# Tuning a minibinder against a bacterial VOC domain protein

The starting design was a 92-residue helical minibinder, set against a bacterial VOC domain-containing protein.

Target sequence: MDTMVFINLPVDDLDRSVAFYQELGYSVNPAFTDETAASIVISDTIYLMLLTKPKFAEFTDKTIAGPDTIEVINSLSVPSKDEVHRIVDAAVLAGGDEDRPAMDLGFMYQRSFADPDGHRWEYVWMDPQAAEDGPHEQ

Starting binder: GIPYEARVMFFNNLINLSYHVGGDVEEFKREFRARLRRFLRANLGATEEEFREVFSLTLRDAEREASGEELEIAMIRYAFKYIWRLAKRKAQ

Predicted complex (target, then binder):
């Protein structure tokens, strides 16, 4: 069994956040979803757990990060450049903030955004053939 | 060869370094040099001589092409070329 990751993020408005991630194309796991928490399925081994701030505070005595602080940037690889475009375009349309230009190196492509609560996501594609074929393949 | 995920992490972190330093080219070069050394040693067993070769070729070609923030981006592209070339050489 492969190791799984459960990313727990505090949110101001659970319904808004669920709708945001559904617009990116992720499904909700209803078995772990109620009025205080929602489980978003990113992959077989990667789950996002959106928690209301009171619920998140049950797990820590530390101050939840405000809008001027950051501790985590979530970077996900995707299978194609088109998938980077699709996901980030959907994020911006759904209310995310793309505050940096795209980086296109030919062999690699990255875009990023902040979700409505300021949580940062990067989506990257690296050409899997580039390591074998070398730069500037035709 | 070098695992796919190791390449993704290395190059993505260099992209983010370039965003962070915002044209402070000397800071970029310093951090790039340190990260390249660690990456080549960990993934290819590279010697110090092999590291210095990859770094100097990368910097030479990038500086011929660009300056300022664009130099940072060029260094990432040429690093891909020279890492690939070293990896091919060591696989033989």
């Amino acid at each position: 069994m492969d190791t799984m990751v459960f990313i727990n993020l505090p949110v101001d408005d659970l319904d808004r956040s669920v709708a945001f991630y559904q617009e990116l194309g992720y499904s909700v796991n209803p078995a772990f979803t109620d009025e205080t928490a929602a489980s978003i399925v990113i992959s077989d081994t990667i789950y996002l757990m959106l928690l209301t701030k009171p619920k998140f505070a049950e797990f820590t005595d530390k101050t939840i990060a405000g809008p001027d602080t950051i501790e985590v940037i979530n970077s996900l690889s995707v299978p194609s450049k088109d998938e980077v475009h699709r996901i980030v375009d959907a994020a911006v349309l759904a209310g995310g903030d793309e505050d940096r230009p795209a980086m296109d190196l030919g062999f690699m492509y990255q875009r990023s955004f902040a979700d409505p609560d300021g949580h940062r996501w990067e989506y990257v594609w690296m050409d899997p053939q580039a390591a074998e074929d070398g730069p500037h393949e035709q | 060869g070098i695992p796919y995920e190791a390449r993704v992490m290395f190059f993505n972190n260099l992209i983010n370094l370039s965003y962070h330093v915002g044209g402070d080219v000397e800071e970029f070069k310093r951090e790039f040099r340190a990260r390249l050394r660690r990456f080549l040693r960990a993934n290819l067993g590279a010697t110090e001589e092999e590291f210095r070769e990859v770094f100097s070729l990368t910097l030479r070609d990038a500086e011929r092409e660009a300056s300022g923030e664009e130099l940072e981006i060029a260094m990432i592209r040429y690093a891909f070329k020279y890492i690939w070339r070293l990896a091919k050489r060591k696989a033989q």

The binder met the target with its first and fourth helices. Helix 1 lay across the target's strand residues Met108, Gln110, Glu122 and Met126, and reached the loop running from Arg100 to Phe107. Helix 4 touched that same loop and the target's stretch from Ala130 to Pro135.

All the structures and binding outcomes here were computed, and none was measured.

## 1. Ile15 to Val

The binder's Ile15, on helix 1, sat against the target's Met103, Leu105, Met108 and Gln110. Relative to the starting design, valine was predicted to bind about the same, and it was not kept. It touched only Met103 and Met108, which suggests that a smaller branched side chain could cover the essential part of this greasy patch.

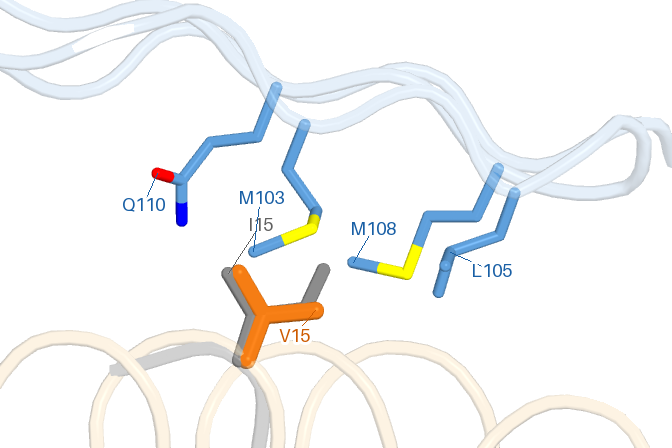
Ile15 to Val by the target's Met103, Leu105, Met108 and Gln110, with the old side chain gray, the new one orange and target residues blue. Here and below, any dashes link polar atoms that lie close in one sampled model; the text counts only contacts that most of the models share.

## 2. Ile15 to Phe

This variant put an aromatic ring in place of the same isoleucine. The predicted effect on binding was a reduction. Phenylalanine touched the target's Met103 and Gln110 but missed Leu105 and Met108, and the binder's Tyr19 and Ile73 both came off Met103. The ring was probably too bulky to settle in without disturbing its neighbors.

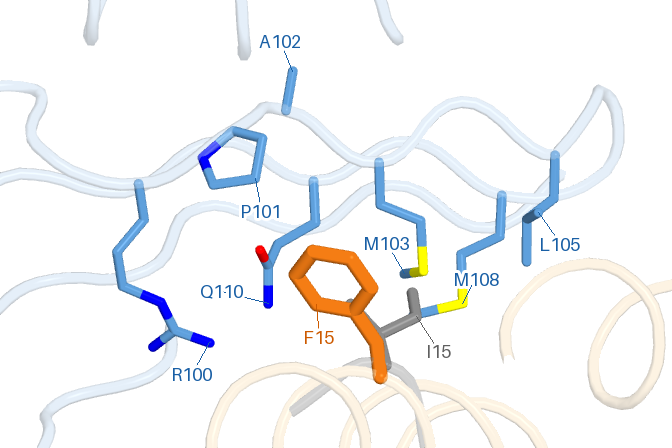
Ile15 to Phe among the target's Met103, Leu105, Met108 and Gln110.

## 3. Phe80 to Val

On helix 4, the binder's Phe80 rested on the target's Phe107, Ala130 and Pro135. For valine, the model expected binding to fall. The new residue kept Phe107 and Ala130 and picked up Ala131, but lost Pro135, while several helix 1 contacts rearranged. A broad ring seems better suited to spanning these nonpolar residues.

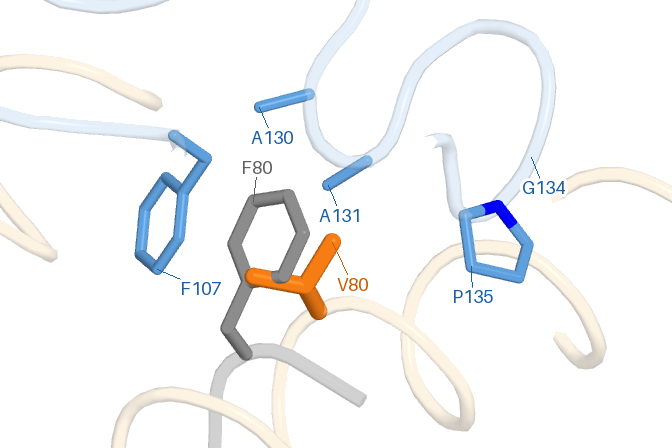
Phe80 to Val near the target's Phe107, Ala130, Ala131 and Pro135.

## 4. Phe11 to Thr

The binder's Phe11 lay in the middle of helix 1's binding face, against the target's Phe107, Met108 and Met126. Threonine here severely impaired predicted binding. No reliable bound arrangement emerged, so there were no new contacts to inspect. A small polar residue presumably could not replace a ring nestled among methionines and another aromatic.

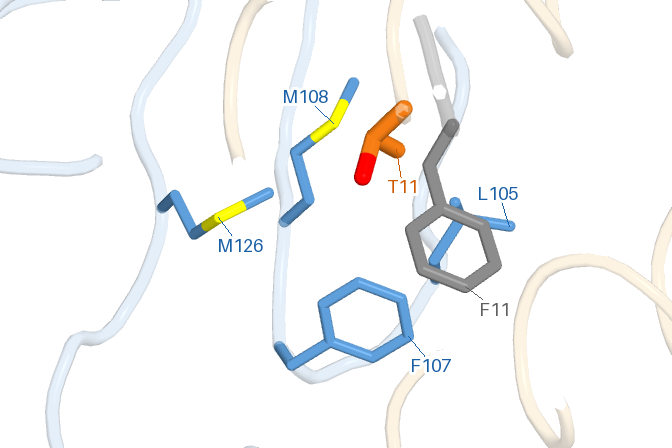
Phe11 to Thr beside the target's Leu105, Phe107, Met108 and Met126.

## 5. Tyr4 to Val

Near the start of helix 1, the binder's Tyr4 leaned on the target's Met126 and Pro128 and hydrogen bonded to the Met126 backbone. With valine in place, predicted binding was weaker than for the starting design. Valine made no lasting contact with the target and was likely too short to reach it.

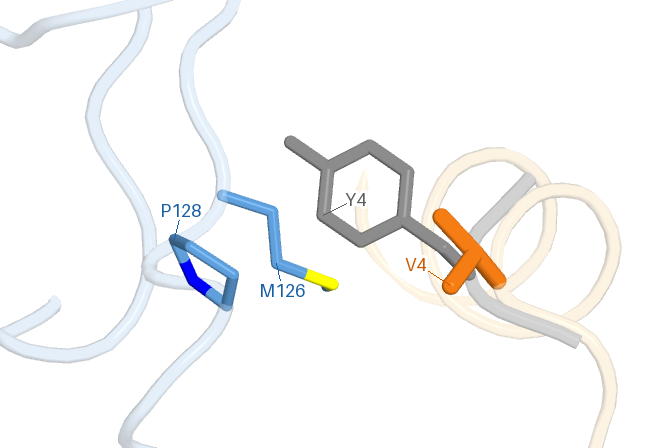
Tyr4 to Val with the target's Met126 and Pro128.

## 6. Asn16 to Trp

The binder's Asn16, on helix 1, hydrogen bonded to the target's Gln110 and Glu122. Relative to the starting design, tryptophan was predicted to bind worse. It kept a bond to Glu122 and reached the target's own Ile73, but lost Gln110, and the binder's Tyr19 came away from the target's Pro101. A new salt bridge from binder Lys88 to target Glu132 did not compensate. This polar spot probably suits a compact side chain.

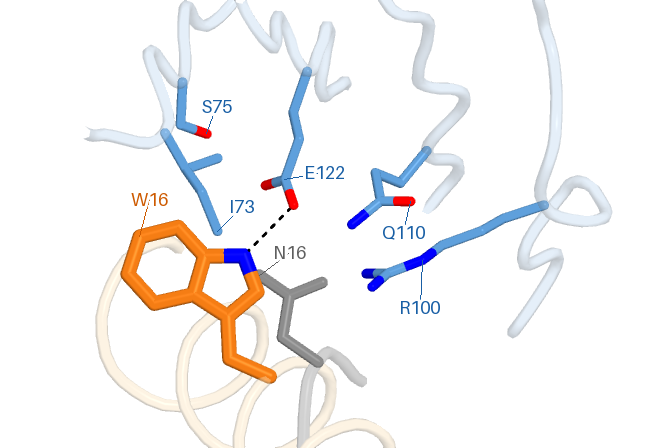
Asn16 to Trp near the target's Ile73, Gln110 and Glu122.

## 7. Val8 to Tyr

The binder's Val8, on helix 1, touched only the target's Met126. The computed effect of tyrosine was neutral, so valine stayed. Tyrosine hydrogen bonded to the target's Ser75 and lay against Ser77 and Val124, but it left Met126, and the binder's Tyr4 and Phe11 lost contacts with that residue too. The gains and losses may have canceled.

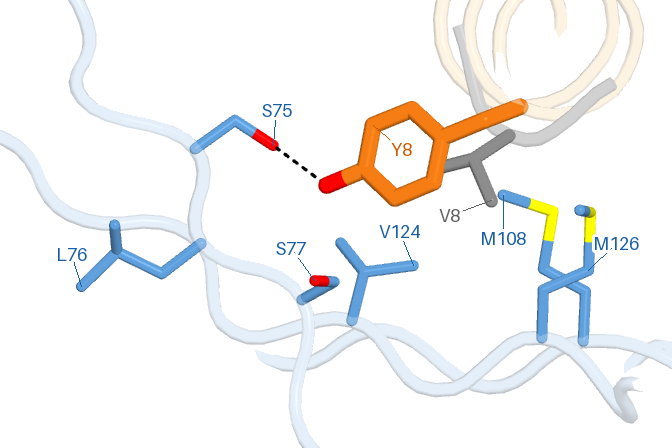
Val8 to Tyr with the target's Ser75, Ser77, Val124 and Met126.

## 8. Phe80 to Ala

This change cut the binder's Phe80, which spanned the target's Phe107, Ala130 and Pro135, down to a methyl group. The model expected binding to fall. Alanine retained only Phe107, and the binder's neighboring Lys81 also lost Pro135. As with valine, the likely cost was leaving part of a nonpolar surface uncovered.

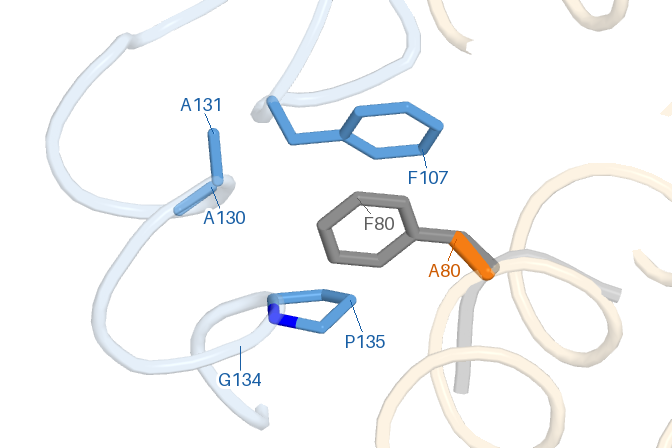
Phe80 to Ala near the target's Phe107, Ala130 and Pro135.

## 9. Phe11 to Gln

Glutamine, longer than threonine but also polar, replaced the binder's ring between the target's Phe107, Met108 and Met126. It greatly impaired predicted binding, and again the model could not place the binder with confidence. Extra length was no remedy, which points to a need for hydrophobic bulk, perhaps specifically an aromatic ring.

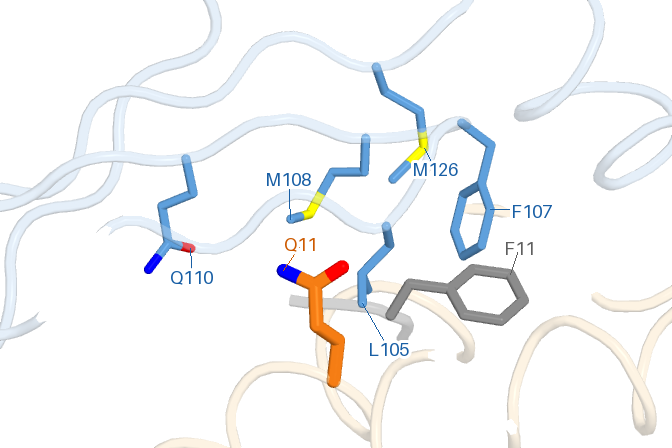
Phe11 to Gln beside the target's Phe107, Met108, Gln110 and Met126.

## 10. Asn12 to Ile

The binder's Asn12, on helix 1, touched the target's Met108 and hydrogen bonded to Gln110 and Glu122. With isoleucine in place, modeled binding was weaker than for the starting design. Isoleucine contacted Met108 and Val124 but could make neither bond, and the binder's Asn16 lost its own bond to Gln110. Putting hydrocarbon beside these polar groups probably left them short of partners.

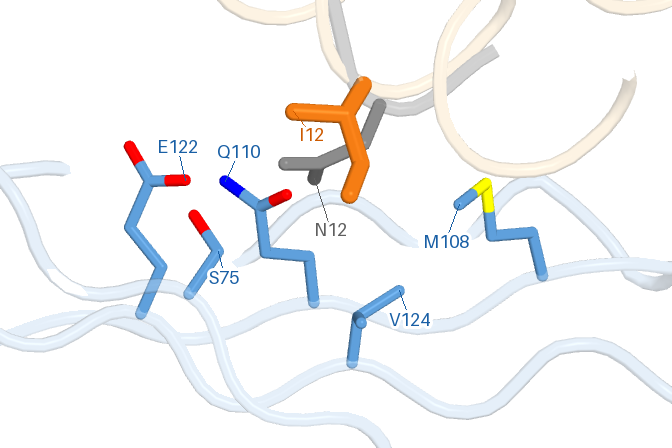
Asn12 to Ile among the target's Met108, Gln110, Glu122 and Val124.

## 11. Ile73 to Lys

The binder's Ile73, on helix 4, touched the target's Met103. Relative to the starting design, lysine was predicted to bind better, and this variant became the best design so far.

Lysine lay against both Met103 and Leu105, and the binder's Ile76 gained the target's Phe107, though Phe11 and Tyr19 each gave up a contact. No salt bridge appeared. The benefit may have come from lysine's long hydrocarbon stem lying along the loop.

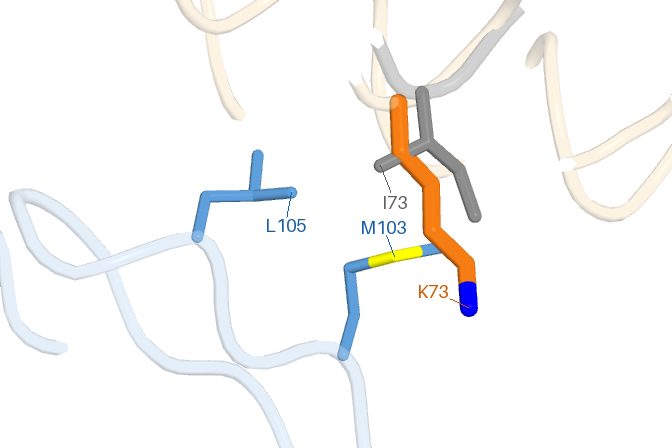
Ile73 to Lys on the binder, next to the target's Met103 and Leu105.

## 12. Asn16 to His

With Lys73 carried forward, the binder's Asn16 hydrogen bonded to the target's Arg100, Gln110 and Glu122. The predicted effect of histidine, judged against the best design so far, was a reduction. It held only Glu122, and the binder's Tyr19 lost a bond to the target's Met103 backbone. Like tryptophan, this ring apparently fit the polar cluster less well than a small amide.

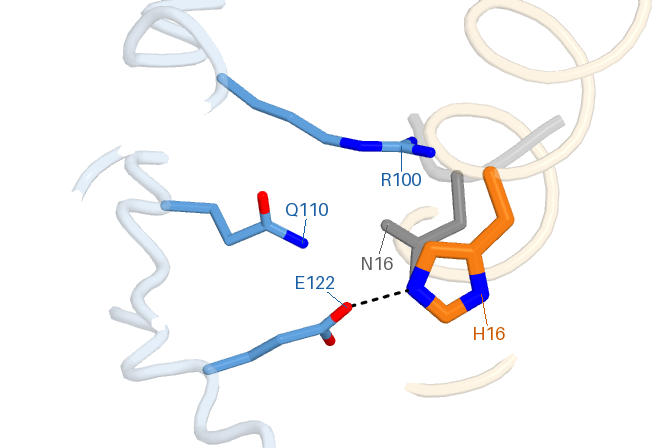
Asn16 to His with the target's Arg100, Gln110 and Glu122.

## 13. Arg7 to His and Trp84 to Asn

The binder's Arg7, on helix 1, touched the target's Met126 and Ala131 and bonded to the Ala131 backbone. Its Trp84, on helix 4, covered the target's Asp133, Gly134 and Pro135. For the two changes together, the model expected binding to hold, and neither was adopted.

His7 kept the packing without the hydrogen bond, while Asn84 touched only Gly134. Both positions may be forgiving, although one change could have masked the other.

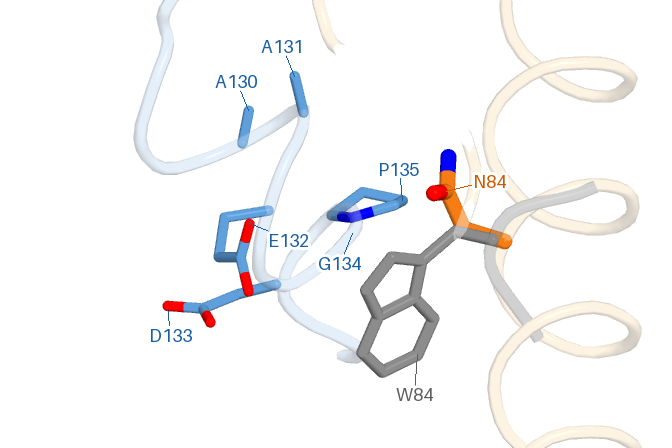
Trp84 to Asn beside the target's Asp133, Gly134 and Pro135.

## 14. Asn12 to His

This variant returned to the binder's Asn12, which touched the target's Met108 and bonded to Gln110 and Glu122. Histidine impaired predicted binding. It kept both bonds and added one to the target's Ser75, but lost Met108, while the binder's Asn16 let go of the target's Arg100. The contacts do not clearly explain the drop, but extra hydrogen bonding was evidently not enough.

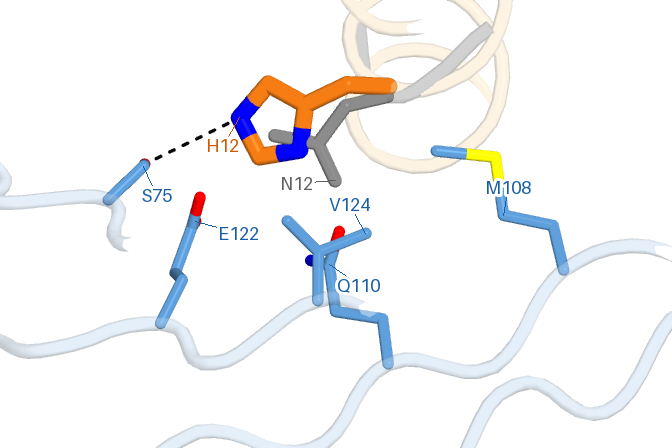
Asn12 to His among the target's Ser75, Met108, Gln110 and Glu122.

## 15. Ile15 to Leu

The binder's Ile15 now rested on the target's Met103, Leu105 and Met108. With its isomer leucine in place, predicted binding was weaker than for the best design so far. Leucine touched the same residues, but the binder's Asn12, Asn16 and Tyr19 each lost an interaction. Since valine was tolerated and phenylalanine was not, this site may prefer branching close to the backbone.

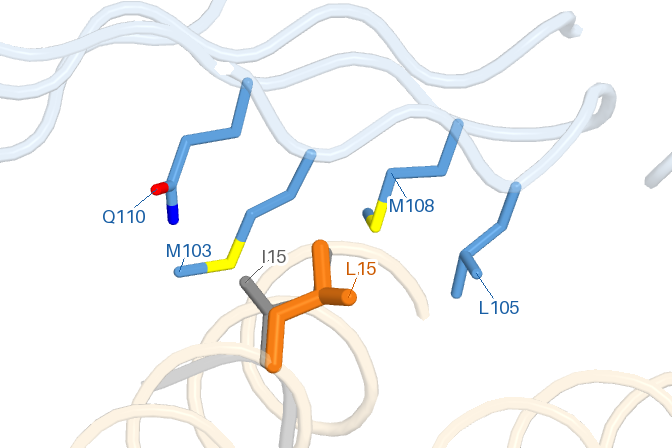
Ile15 to Leu with the target's Met103, Leu105, Met108 and Gln110.

## 16. Arg7 to Gln

The binder's Arg7 lay against the target's Met126 and Ala131, with a hydrogen bond to the Ala131 backbone. Relative to the best design so far, glutamine was predicted to bind better, and it was carried forward alongside Lys73.

Glutamine made the same contacts, so they do not explain the gain. The shorter, neutral side chain may have let the interface settle differently: the binder's Phe80 gained the target's Met126 and Gly134, while Tyr4 lost its backbone bond.

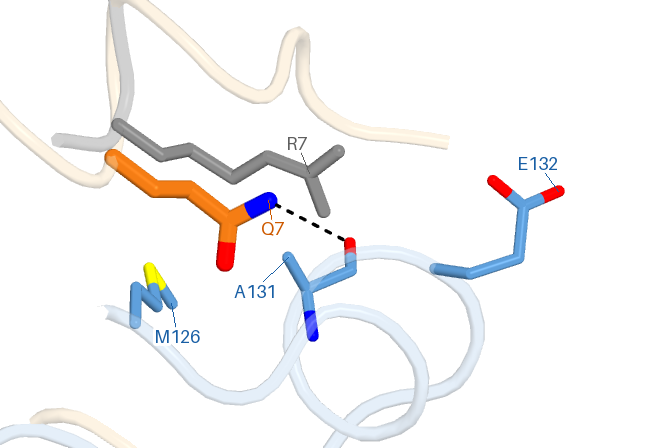
Arg7 to Gln near the target's Met126, Ala131 and Glu132.

## 17. Tyr19 to Phe

The binder's Tyr19, on helix 1, lay on the target's Arg100, Pro101 and Met103 and hydrogen bonded to the backbones of the latter two. The computed effect of phenylalanine was neutral, and tyrosine stayed. The packing survived without the bonds, suggesting that the ring mattered more than its hydroxyl.

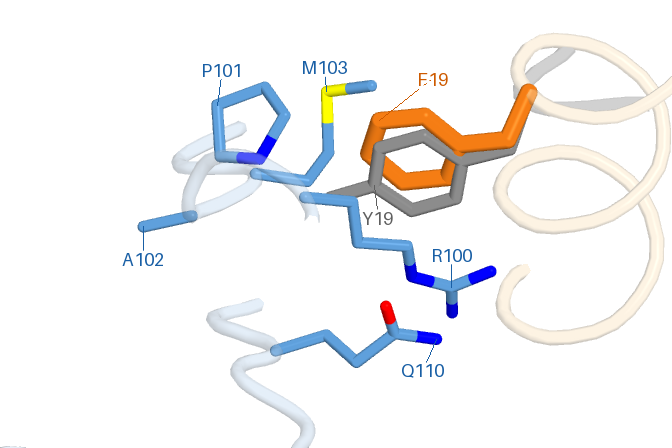
Tyr19 to Phe against the target's Arg100, Pro101 and Met103.

## 18. Val8 to Leu and Asn12 to Tyr

The binder's Val8 touched the target's Met126, while its Asn12 now touched Val124 and bonded to Gln110 and Glu122. For this pair, the model expected binding to rise, and both changes joined the best design so far.

Leu8 covered the target's Val124 as well as Met126. Tyr12 bonded to Ser75 and Glu122 and lay across those residues and Gln110, although the binder's Asn16 lost its bonds to Arg100 and Gln110. Broader coverage of the target's strands plausibly helped, but neither change was tried alone, so the credit cannot be divided.

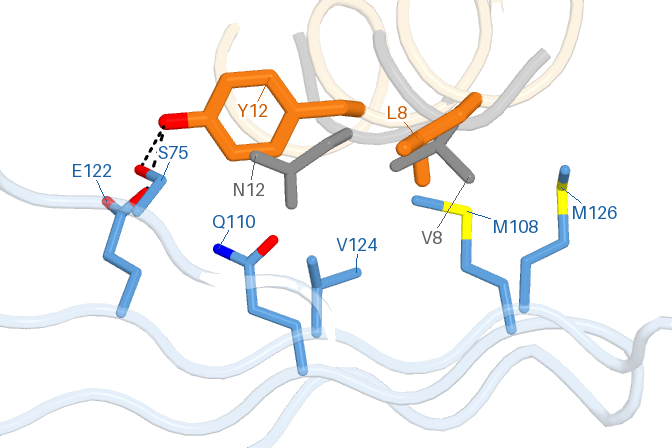
Val8 to Leu and Asn12 to Tyr over the target's Ser75, Gln110, Glu122, Val124 and Met126.

## 19. Gln7 to Pro and Phe80 to His

The binder's Gln7 touched the target's Met126 and Ala131 and bonded to the Ala131 backbone. Its Phe80 contacted the target's Phe107, Ala130, Gly134 and Pro135. Together, proline and histidine severely impaired predicted binding, and neither was kept.

Pro7 retained only Met126, while His80 kept the packing and added a bond to the Ala130 backbone. Proline may have distorted helix 1, or histidine may have been too polar for its surroundings. This variant could not separate the two.

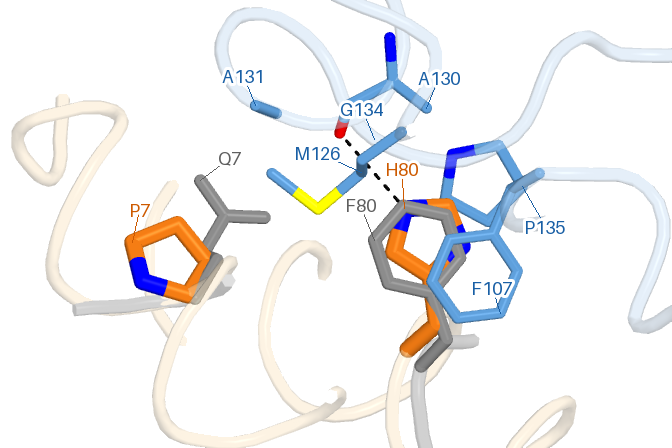
Gln7 to Pro and Phe80 to His near the target's Phe107, Met126, Ala130, Ala131 and Pro135.

## The best design and what this target wants

The best design overall was variant 18, carrying Gln7, Leu8, Tyr12 and Lys73. It was predicted to bind far better than the starting design, with a confidently modeled interface.

Final binder: GIPYEAQLMFFYNLINLSYHVGGDVEEFKREFRARLRRFLRANLGATEEEFREVFSLTLRDAEREASGEELEKAMIRYAFKYIWRLAKRKAQ

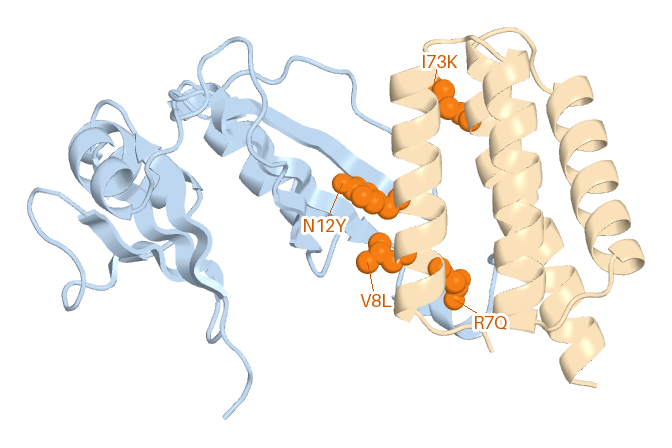
The final complex, with the target pale blue, the binder pale orange and the side chains that differ from the start as orange spheres.

The predictions favor a hydrophobic center built on three binder positions: phenylalanine at 11 against the target's Phe107 and Met108, isoleucine or valine at 15 against Met103 and Met108, and phenylalanine at 80 between Phe107 and Pro135.

Around that center, they favor a side chain with tyrosine's reach at binder position 4, an aromatic ring at 19, glutamine at 7 and lysine at 73. Over the target's strands, they favor Leu8 and Tyr12 as a pair, combining nonpolar coverage with hydrogen bonds to Ser75 and Glu122. Asparagine beat larger rings at 16, though that comparison preceded Tyr12, and it made no steady target contact in the final design.

The predictions argue against polar residues at binder position 11, small ones at 4 or 80, leucine or phenylalanine at 15, isoleucine or histidine at 12, and Pro7 combined with His80. An added hydrogen bond or salt bridge did not by itself signal better predicted binding, so each change is best judged together with what its neighbors gain or lose.